An antibody Fv against a Kibdelosporangium polyketide cyclase

The starting design is an antibody Fv that meets a polyketide cyclase from Kibdelosporangium through its three heavy-chain CDRs and CDR-L3. All structures and outcomes described here are computed predictions, and none comes from experiment.

Target: MVTSIVIDAPPDRVWHVLTAFDQYGRWHPTLEIRRGEPVPGSPIQMRIAAGTAAERAAEGTVLEATANHVLSWEGGMPGLLYGHHRFELAEQDGRTHLTNRESFTGSMVAEVMAGGREVLLAEFDAANQALKAYAEA

Starting design: VH: QVQLVQSGAEVRKPGASVKVSCKASGDNFIAYKISWVRQAPGQGLEWMGGIIPLFKTTNYAQAFQGRVTITANESTSTAYMELSSLRSEDTAIYYCARNIALWETIGYWGAGTLVTVSS VL: DIQMTQSPSTLSASIGDRVTITCRASEGISNLLAWYQQKPGKAPKLLIYKASTLQSGAPSRFSGSGSGTDFTLTISSLQPDDFATYYCQQYKAKSLTFGGGTKLEIK

Predicted starting complex, target first:
């Protein structure tokens, strides 16, 4: 799954928002980060779809944290349902092109993704819009 | 097809606990939410909580927080609901129910388990 | 918790009538609303989900409408088999809640 958005803020501002893990609840419509640092190898604990009927916990590891460029992590249940989430920032004329992508692996991917693909896409788009609004404010 | 088979009727004294089981047929038990819903005599439906085994996630209705425990055994495709500190107003039929899909509502119901709490 | 207010609590109608039952959510729930039918001594049965999607096997005389906070279940031509209690239920929030029910009585 891949989504993108243009944010009318420089990449260092967007980076600051994305890496303030303890403040996700202020802007992100459905993700809370309960534990973690924006440092490769750091454990990360998340609450996904927070506040909704599909709310679930996930644990994983931060993979990449290259300032103003890439933030990525992985998490979930290895072998069953495991996500690889990546934010890519590129500067254009003082603005940020954000690419927000995730892929899933595991034996339950087809079963869980049946009917869930559109829901997840809408969640990604809503998160991109919320990030835009928060970073531009 | 999905079938939910519940354990038999229970009688308890006030202050005791009760544990009701719900065995699900069909594939992929862990990928679906199992909810517990009760109905007191002549009353409406009251959601108590649910479990998503794949994510090891439980949620409880506020009215039951601290008294209800919902668990699942994945190897037997069985969910359990335990209600403690029983009162006479806990006399009800207790249903287990499964969502039609993870992102959809409840679509399959067990036949219910009558729990009677009397002194 | 999101409160679901159903009306009327009891409804008397004749065979062949068009019947409507309403449900109001205390806050916006988008289209994440379901309708259930329950007959005495039986478990509830799903009729409608996503506010307007008819469940497989449910009679086509049942329809649902609405979004946001106000929702309606309609039976286009009441049949004897439709004597039951009807419940709405939201599934937007992690705590699911039901309406208080509408008992539909024939005649």

Antibody residues carry H: or L: for the heavy or light chain and are numbered sequentially along each; target residues have no prefix. H:Asn28 and H:Tyr32 hydrogen-bond to Glu111 in a helical stretch of the target. Further along it, H:Leu102 touches Val112, while H:Trp103 lies against Val112, Gly116 and Val119 and reaches the loop residue Ala54. CDR-H2 covers Arg56 and a hydrophobic patch of Met77, Leu80, Leu81 and Met108. On the light chain, L:Lys92 shares a backbone hydrogen bond with Ala53, and L:Lys94 forms a salt bridge with Glu55. Each mutant is made from, and compared with, the best design so far, called the baseline.

H:Tyr32→Ala, in CDR-H1, scores below the baseline. The tyrosine hydrogen-bonds to Glu111, which a methyl side chain cannot do. That loss is a plausible cause, although the mutant cannot be placed reliably on the target.

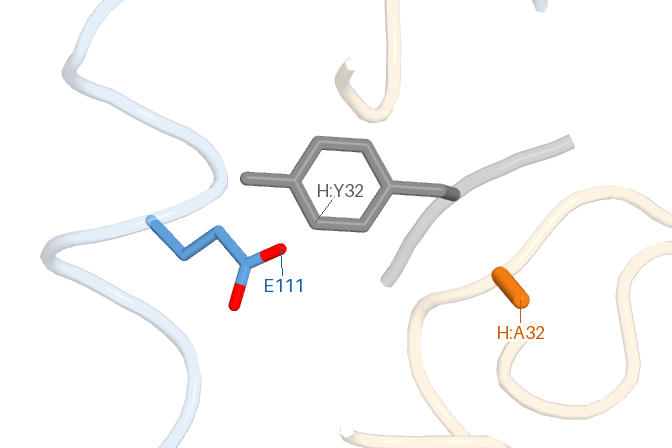
H:Tyr32→Ala beside Glu111, with the old side chain in gray, the new one in orange and the target in blue. In every panel, a dashed line is a polar contact in that particular model; only those that persist from model to model count as bonds in the text.

In CDR-H2, H:Phe55→Thr is predicted to weaken binding. The phenyl ring rests against Arg56 and Leu81, and an aromatic face suits both arginine and aliphatic neighbours. Threonine is probably too small to span them, though its own position is uncertain.

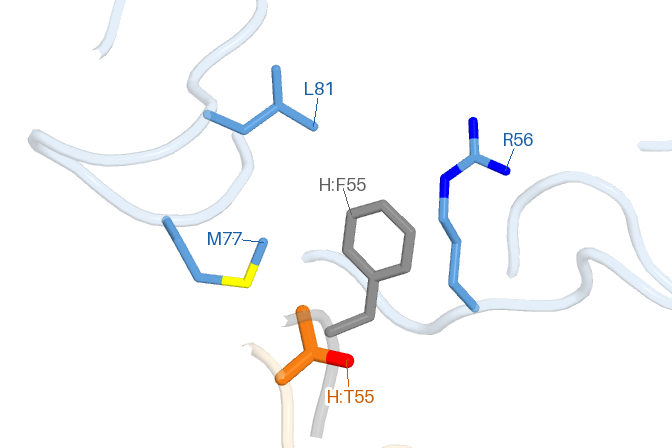
H:Phe55→Thr near Arg56, Met77 and Leu81, with the mutant laid onto the earlier pose.

The CDR-L3 mutant L:Lys94→Val scores below the baseline. Valine has neither the charge nor the reach to keep the salt bridge with Glu55. No dependable pose emerges, so the value of that pairing is an inference.

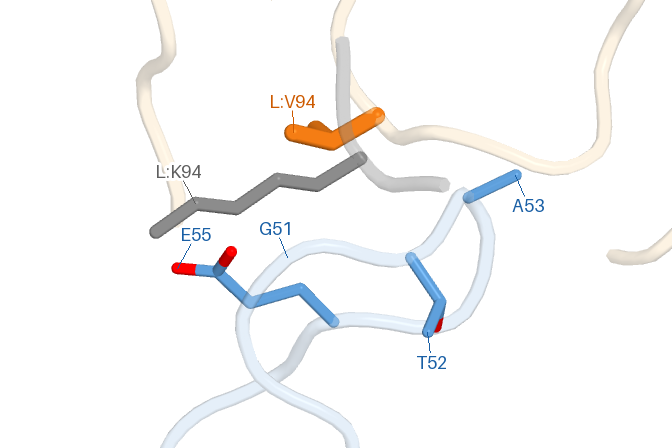
L:Lys94→Val beside Gly51, Thr52, Ala53 and Glu55.

H:Trp103→Asn, in CDR-H3, is predicted to weaken binding greatly. The indole stretches from Ala54 to Val112, Gly116 and Val119, and a glycine lets a flat ring come close to a helix. Small, polar asparagine presumably cannot cover this surface, and the mutant has no well-defined placement.

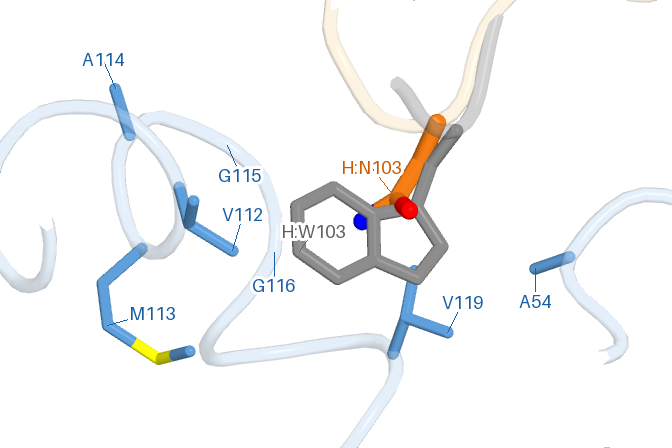
H:Trp103→Asn near Ala54, Val112, Gly116 and Val119, with the mutant laid onto the earlier pose.

H:Leu54→Asn, in CDR-H2, scores above the baseline and is carried forward. Leucine touches Met77, Leu80 and Met108, whereas asparagine keeps only Met77, and the antibody shifts. H:Asn28 now reaches Leu80 and hydrogen-bonds to Ser107, and H:Ala31 meets Met77. Meanwhile H:Phe55 leaves Leu81, H:Thr57 leaves Arg56 and H:Trp103 leaves Val112. The gain may owe more to this new seating than to any preference of the patch for a polar group.

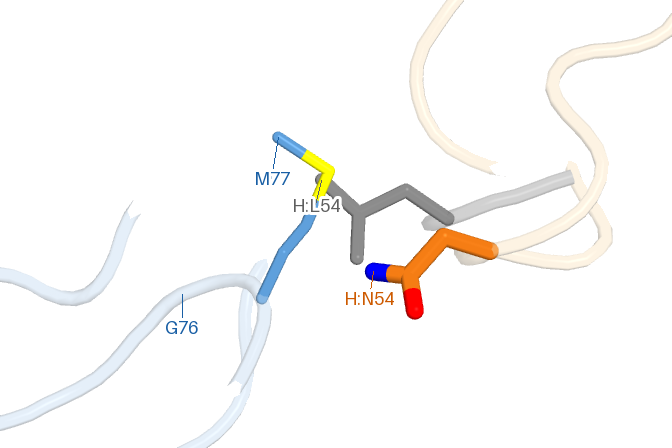
H:Leu54→Asn beside Gly76 and Met77, with the old binder laid onto the new pose.

In CDR-H3, H:Leu102→Phe is predicted to strengthen binding, and it joins H:Asn54 in the baseline. In the shifted pose, leucine touches Met108. Phenylalanine keeps that contact, adds Arg56, Leu81 and Val112, and makes a backbone hydrogen bond to Glu111. The larger ring appears to fill the space between helix and strands better. H:Thr57 regains Arg56 and bonds to the Ala57 backbone, and H:Trp103 bonds to the Val112 backbone. In exchange, H:Asn28 loses its bond to Ser107 and H:Trp103 a contact with Arg56.

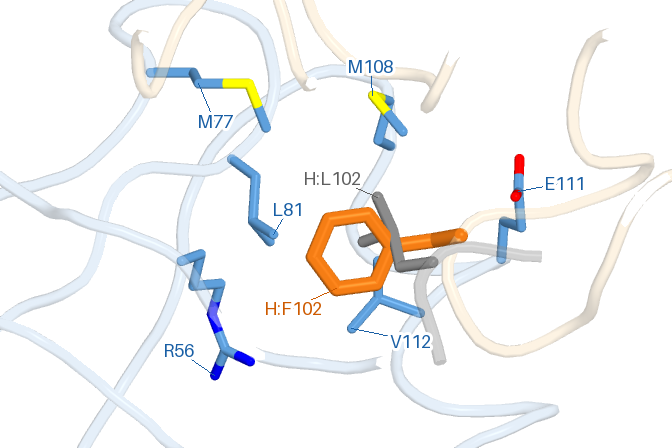
H:Leu102→Phe among Arg56, Leu81, Met108, Glu111 and Val112.

L:Ala93→Arg, in CDR-L3, scores about level with the baseline and is not kept. Either residue only grazes Gly51, Thr52 and Ala53, so the added charge finds no evident partner. Contacts of H:Thr57 with Arg56 and L:Lys94 with Thr52 lapse at no clear cost.

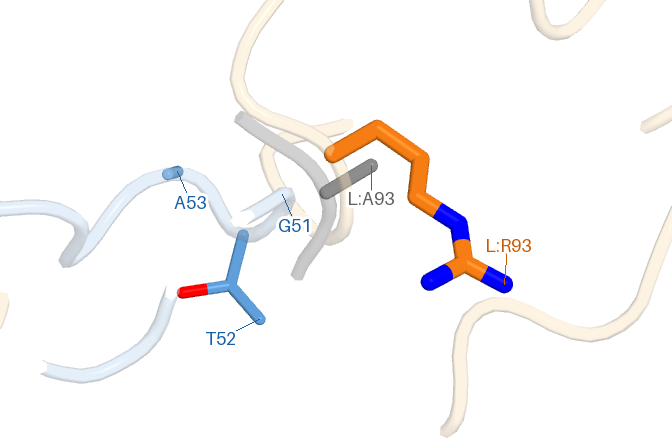
L:Ala93→Arg beside Gly51, Thr52 and Ala53.

Further along that loop, L:Leu96→Trp scores below the baseline. Leucine lightly brushes Ala53, while tryptophan makes no consistent contact. H:Thr57 loses its hold on Arg56 and Ala57, and L:Lys94 its backbone bond with Gly51, which suggests that the extra bulk disturbs the surrounding loops.

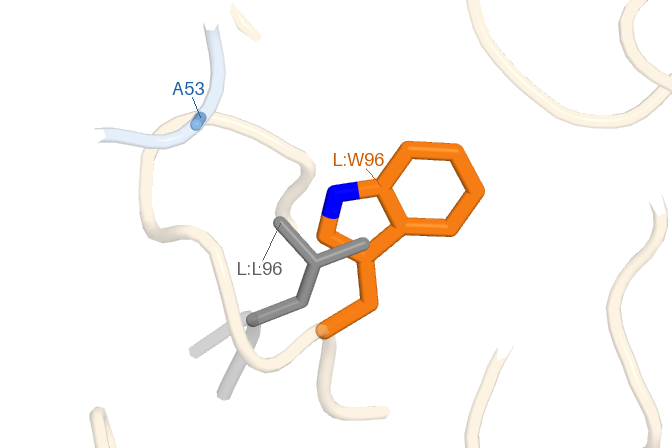
L:Leu96→Trp near Ala53.

L:Tyr91→Phe, also in CDR-L3, is predicted to weaken binding. Only a hydroxyl is removed, and both rings make marginal contact with Ala53. The contacts do not explain this result.

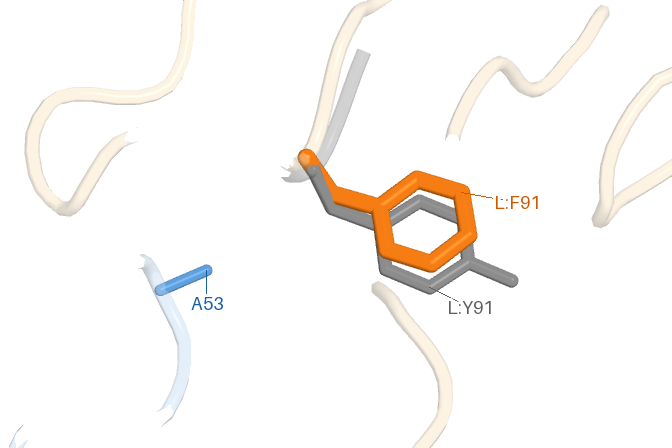
L:Tyr91→Phe near Ala53.

The CDR-H2 mutant H:Thr57→Arg scores far below the baseline. Threonine sits against Arg56 and hydrogen-bonds to the Ala57 backbone. A long cationic side chain would probably forfeit that bond and be repelled by Arg56, but there is no trustworthy pose to confirm this.

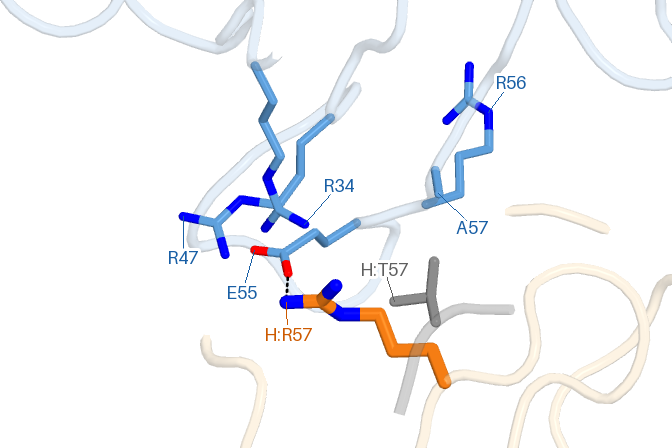
H:Thr57→Arg with Arg34, Arg47, Glu55, Arg56 and Ala57.

With L:Ala93→Val, predicted binding is essentially unchanged, and alanine stays. Valine likewise skims Gly51 to Ala53, and L:Lys94 slips off Thr52. Taken with the arginine mutant, this suggests that the side chain here matters little.

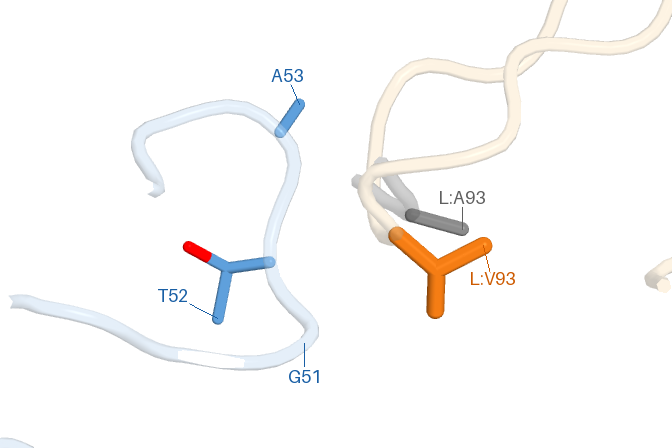
L:Ala93→Val beside Gly51, Thr52 and Ala53.

At the adjacent position, L:Lys92→Trp scores below the baseline. The backbone bond with Ala53 survives, and the changes fall on the heavy chain. H:Asn54 gains Leu80, H:Phe55 trades Ala57 for Leu81 and H:Trp103 gains Ala54, while H:Asn28 loses Met108 and H:Ala31 loses Met77. This mixed exchange points to no clear cause.

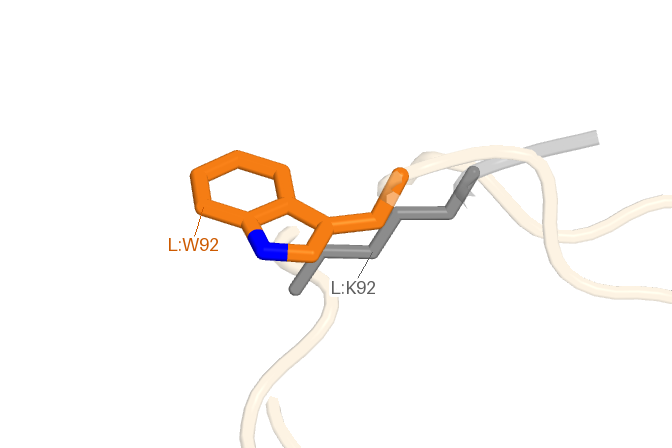
L:Lys92→Trp, with no target residue near enough to be drawn.

H:Asn54→Ile, in CDR-H2, is predicted to strengthen binding and enters the baseline alongside H:Phe102. Where asparagine touches Met77, isoleucine nestles against Leu80, Leu81 and Met108. In CDR-H1, H:Asn28 contacts and hydrogen-bonds to Glu111 and H:Ile30 meets Met108, while H:Ala31 leaves both methionines and H:Tyr32 leaves Met108. A branched hydrocarbon suits this patch, yet hydrophobicity cannot be the whole explanation, since asparagine scores above leucine in the starting design. Side-chain shape, or the presence of H:Phe102, may make the difference.

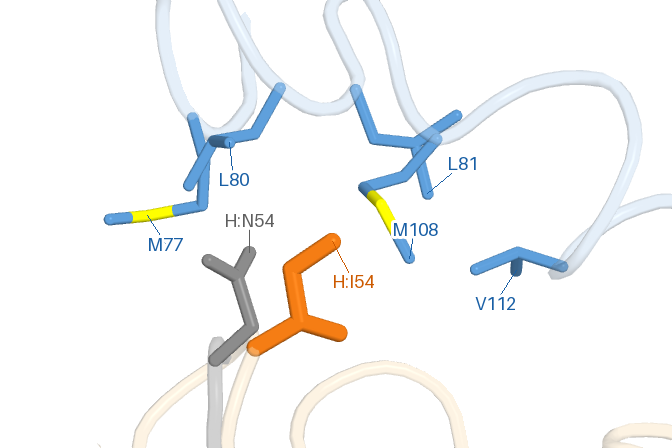
H:Asn54→Ile among Met77, Leu80, Leu81, Met108 and Val112, with the old binder laid onto the new pose.

H:Thr57→Val scores far below this baseline. Valine is nearly the same shape and lies against Arg56 and Ala57, but it has no hydroxyl to bond to the Ala57 backbone. Contacts of H:Ile30 with Met108, H:Trp103 with Gly115 and L:Lys94 with Glu55 also loosen. Together with the arginine mutant, this implies that the hydrogen bond helps to position the antibody.

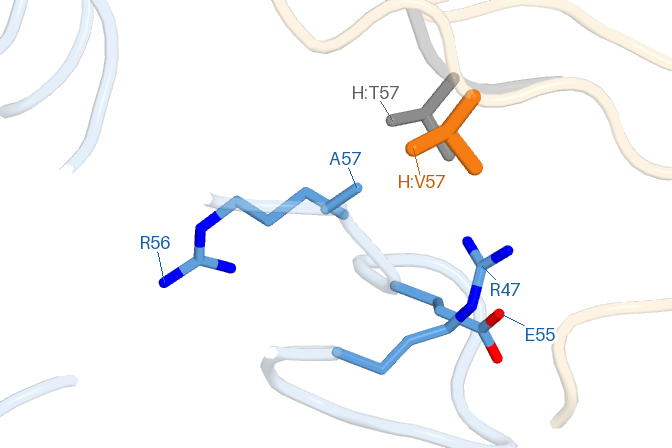
H:Thr57→Val with Arg47, Glu55, Arg56 and Ala57.

Also in CDR-H2, H:Ile52→Val is predicted to weaken binding. Isoleucine only just reaches Ala54 and Glu55, and the shorter valine has no lasting contact. H:Ile54 gains Met77 and H:Trp103 gains Arg56, but H:Lys33 loses a hydrogen bond to the Ala53 backbone and L:Lys94 no longer rests against Glu55. Isoleucine may support the residues that grip this target loop.

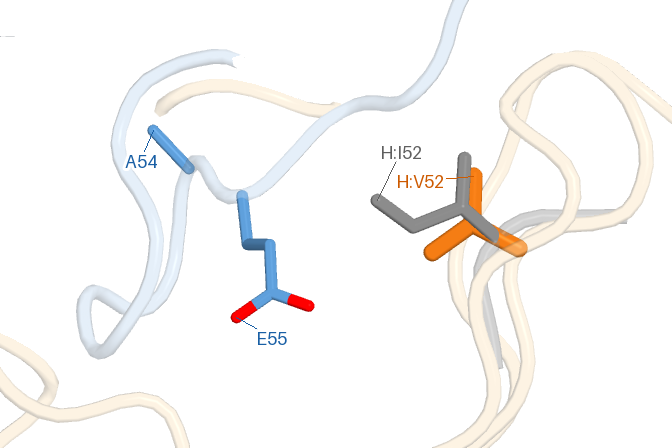
H:Ile52→Val near Ala54 and Glu55.

In CDR-H3, H:Phe102→Tyr scores far below the baseline. Phenylalanine's close contact is by now with Val112 alone, and tyrosine retains it, while L:Lys94 loses its packing against Gly51. So small a change hardly accounts for the result; one possibility is the cost of burying a hydroxyl without a partner.

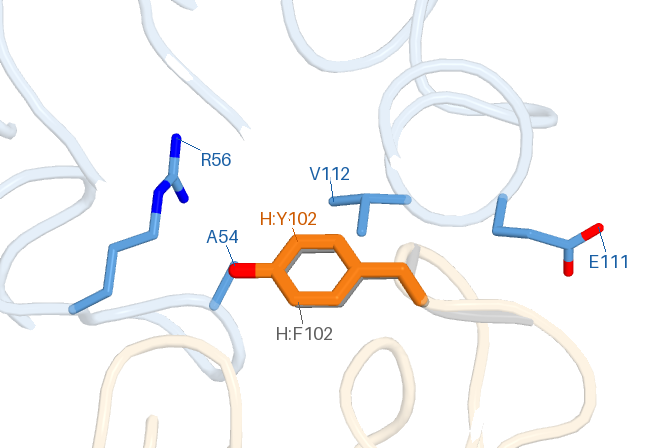
H:Phe102→Tyr with Ala54, Arg56, Glu111 and Val112.

H:Phe102→His is predicted to weaken binding sharply. Histidine still touches Val112, and H:Lys56 gains Met77, but H:Trp103 comes away from Met113 and Gly115 and L:Lys94 loses its packing against Glu55. Both tyrosine and histidine add polarity, so the site seems to prefer a wholly nonpolar ring.

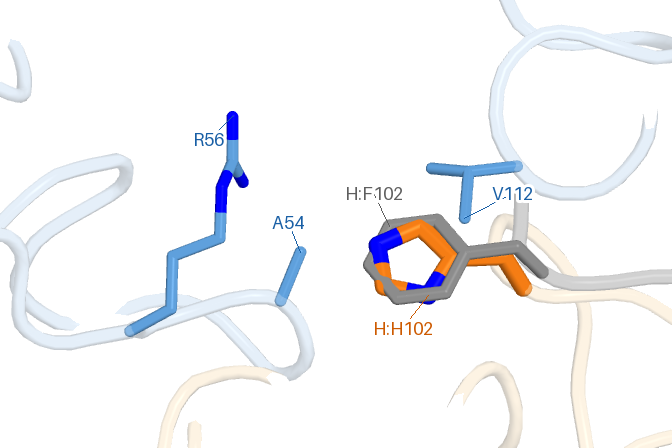
H:Phe102→His with Ala54, Arg56 and Val112.

The best design is therefore H:Leu54→Ile/H:Leu102→Phe, with the isoleucine reached by way of asparagine. It scores far above the starting design, and its interface is predicted with confidence.

Final design: VH: QVQLVQSGAEVRKPGASVKVSCKASGDNFIAYKISWVRQAPGQGLEWMGGIIPIFKTTNYAQAFQGRVTITANESTSTAYMELSSLRSEDTAIYYCARNIAFWETIGYWGAGTLVTVSS VL: DIQMTQSPSTLSASIGDRVTITCRASEGISNLLAWYQQKPGKAPKLLIYKASTLQSGAPSRFSGSGSGTDFTLTISSLQPDDFATYYCQQYKAKSLTFGGGTKLEIK

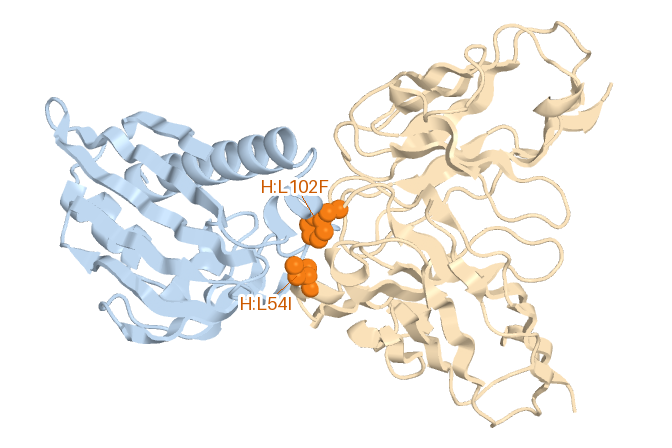
The final complex, with the target in pale blue, the binder in pale orange and the side chains of H:Ile54 and H:Phe102 as orange spheres.

Against this target, the predictions favor a nonpolar core of well-fitted side chains: tryptophan at H:103 along Val112 to Leu120, phenylalanine at H:102 on Val112, isoleucine at H:54 against Leu80, Leu81 and Met108, and phenylalanine at H:55 against Arg56 and Leu81. Around that core they favor specific polar partners, above all H:Thr57 for the Ala57 backbone, along with H:Tyr32 for Glu111 and L:Lys94 for Glu55. CDR-L3 holds Gly51 to Ala53 largely through its backbone, and L:93 accepts alanine, valine or arginine about equally.

The predictions disfavor polar rings at H:102, a small polar residue at H:103 or H:55, loss of the hydroxyl at H:57, and tryptophan at L:92 or L:96. They also favor leaving H:Ile52 and L:Tyr91 intact, since even a small trim at these fringe positions is predicted to weaken binding.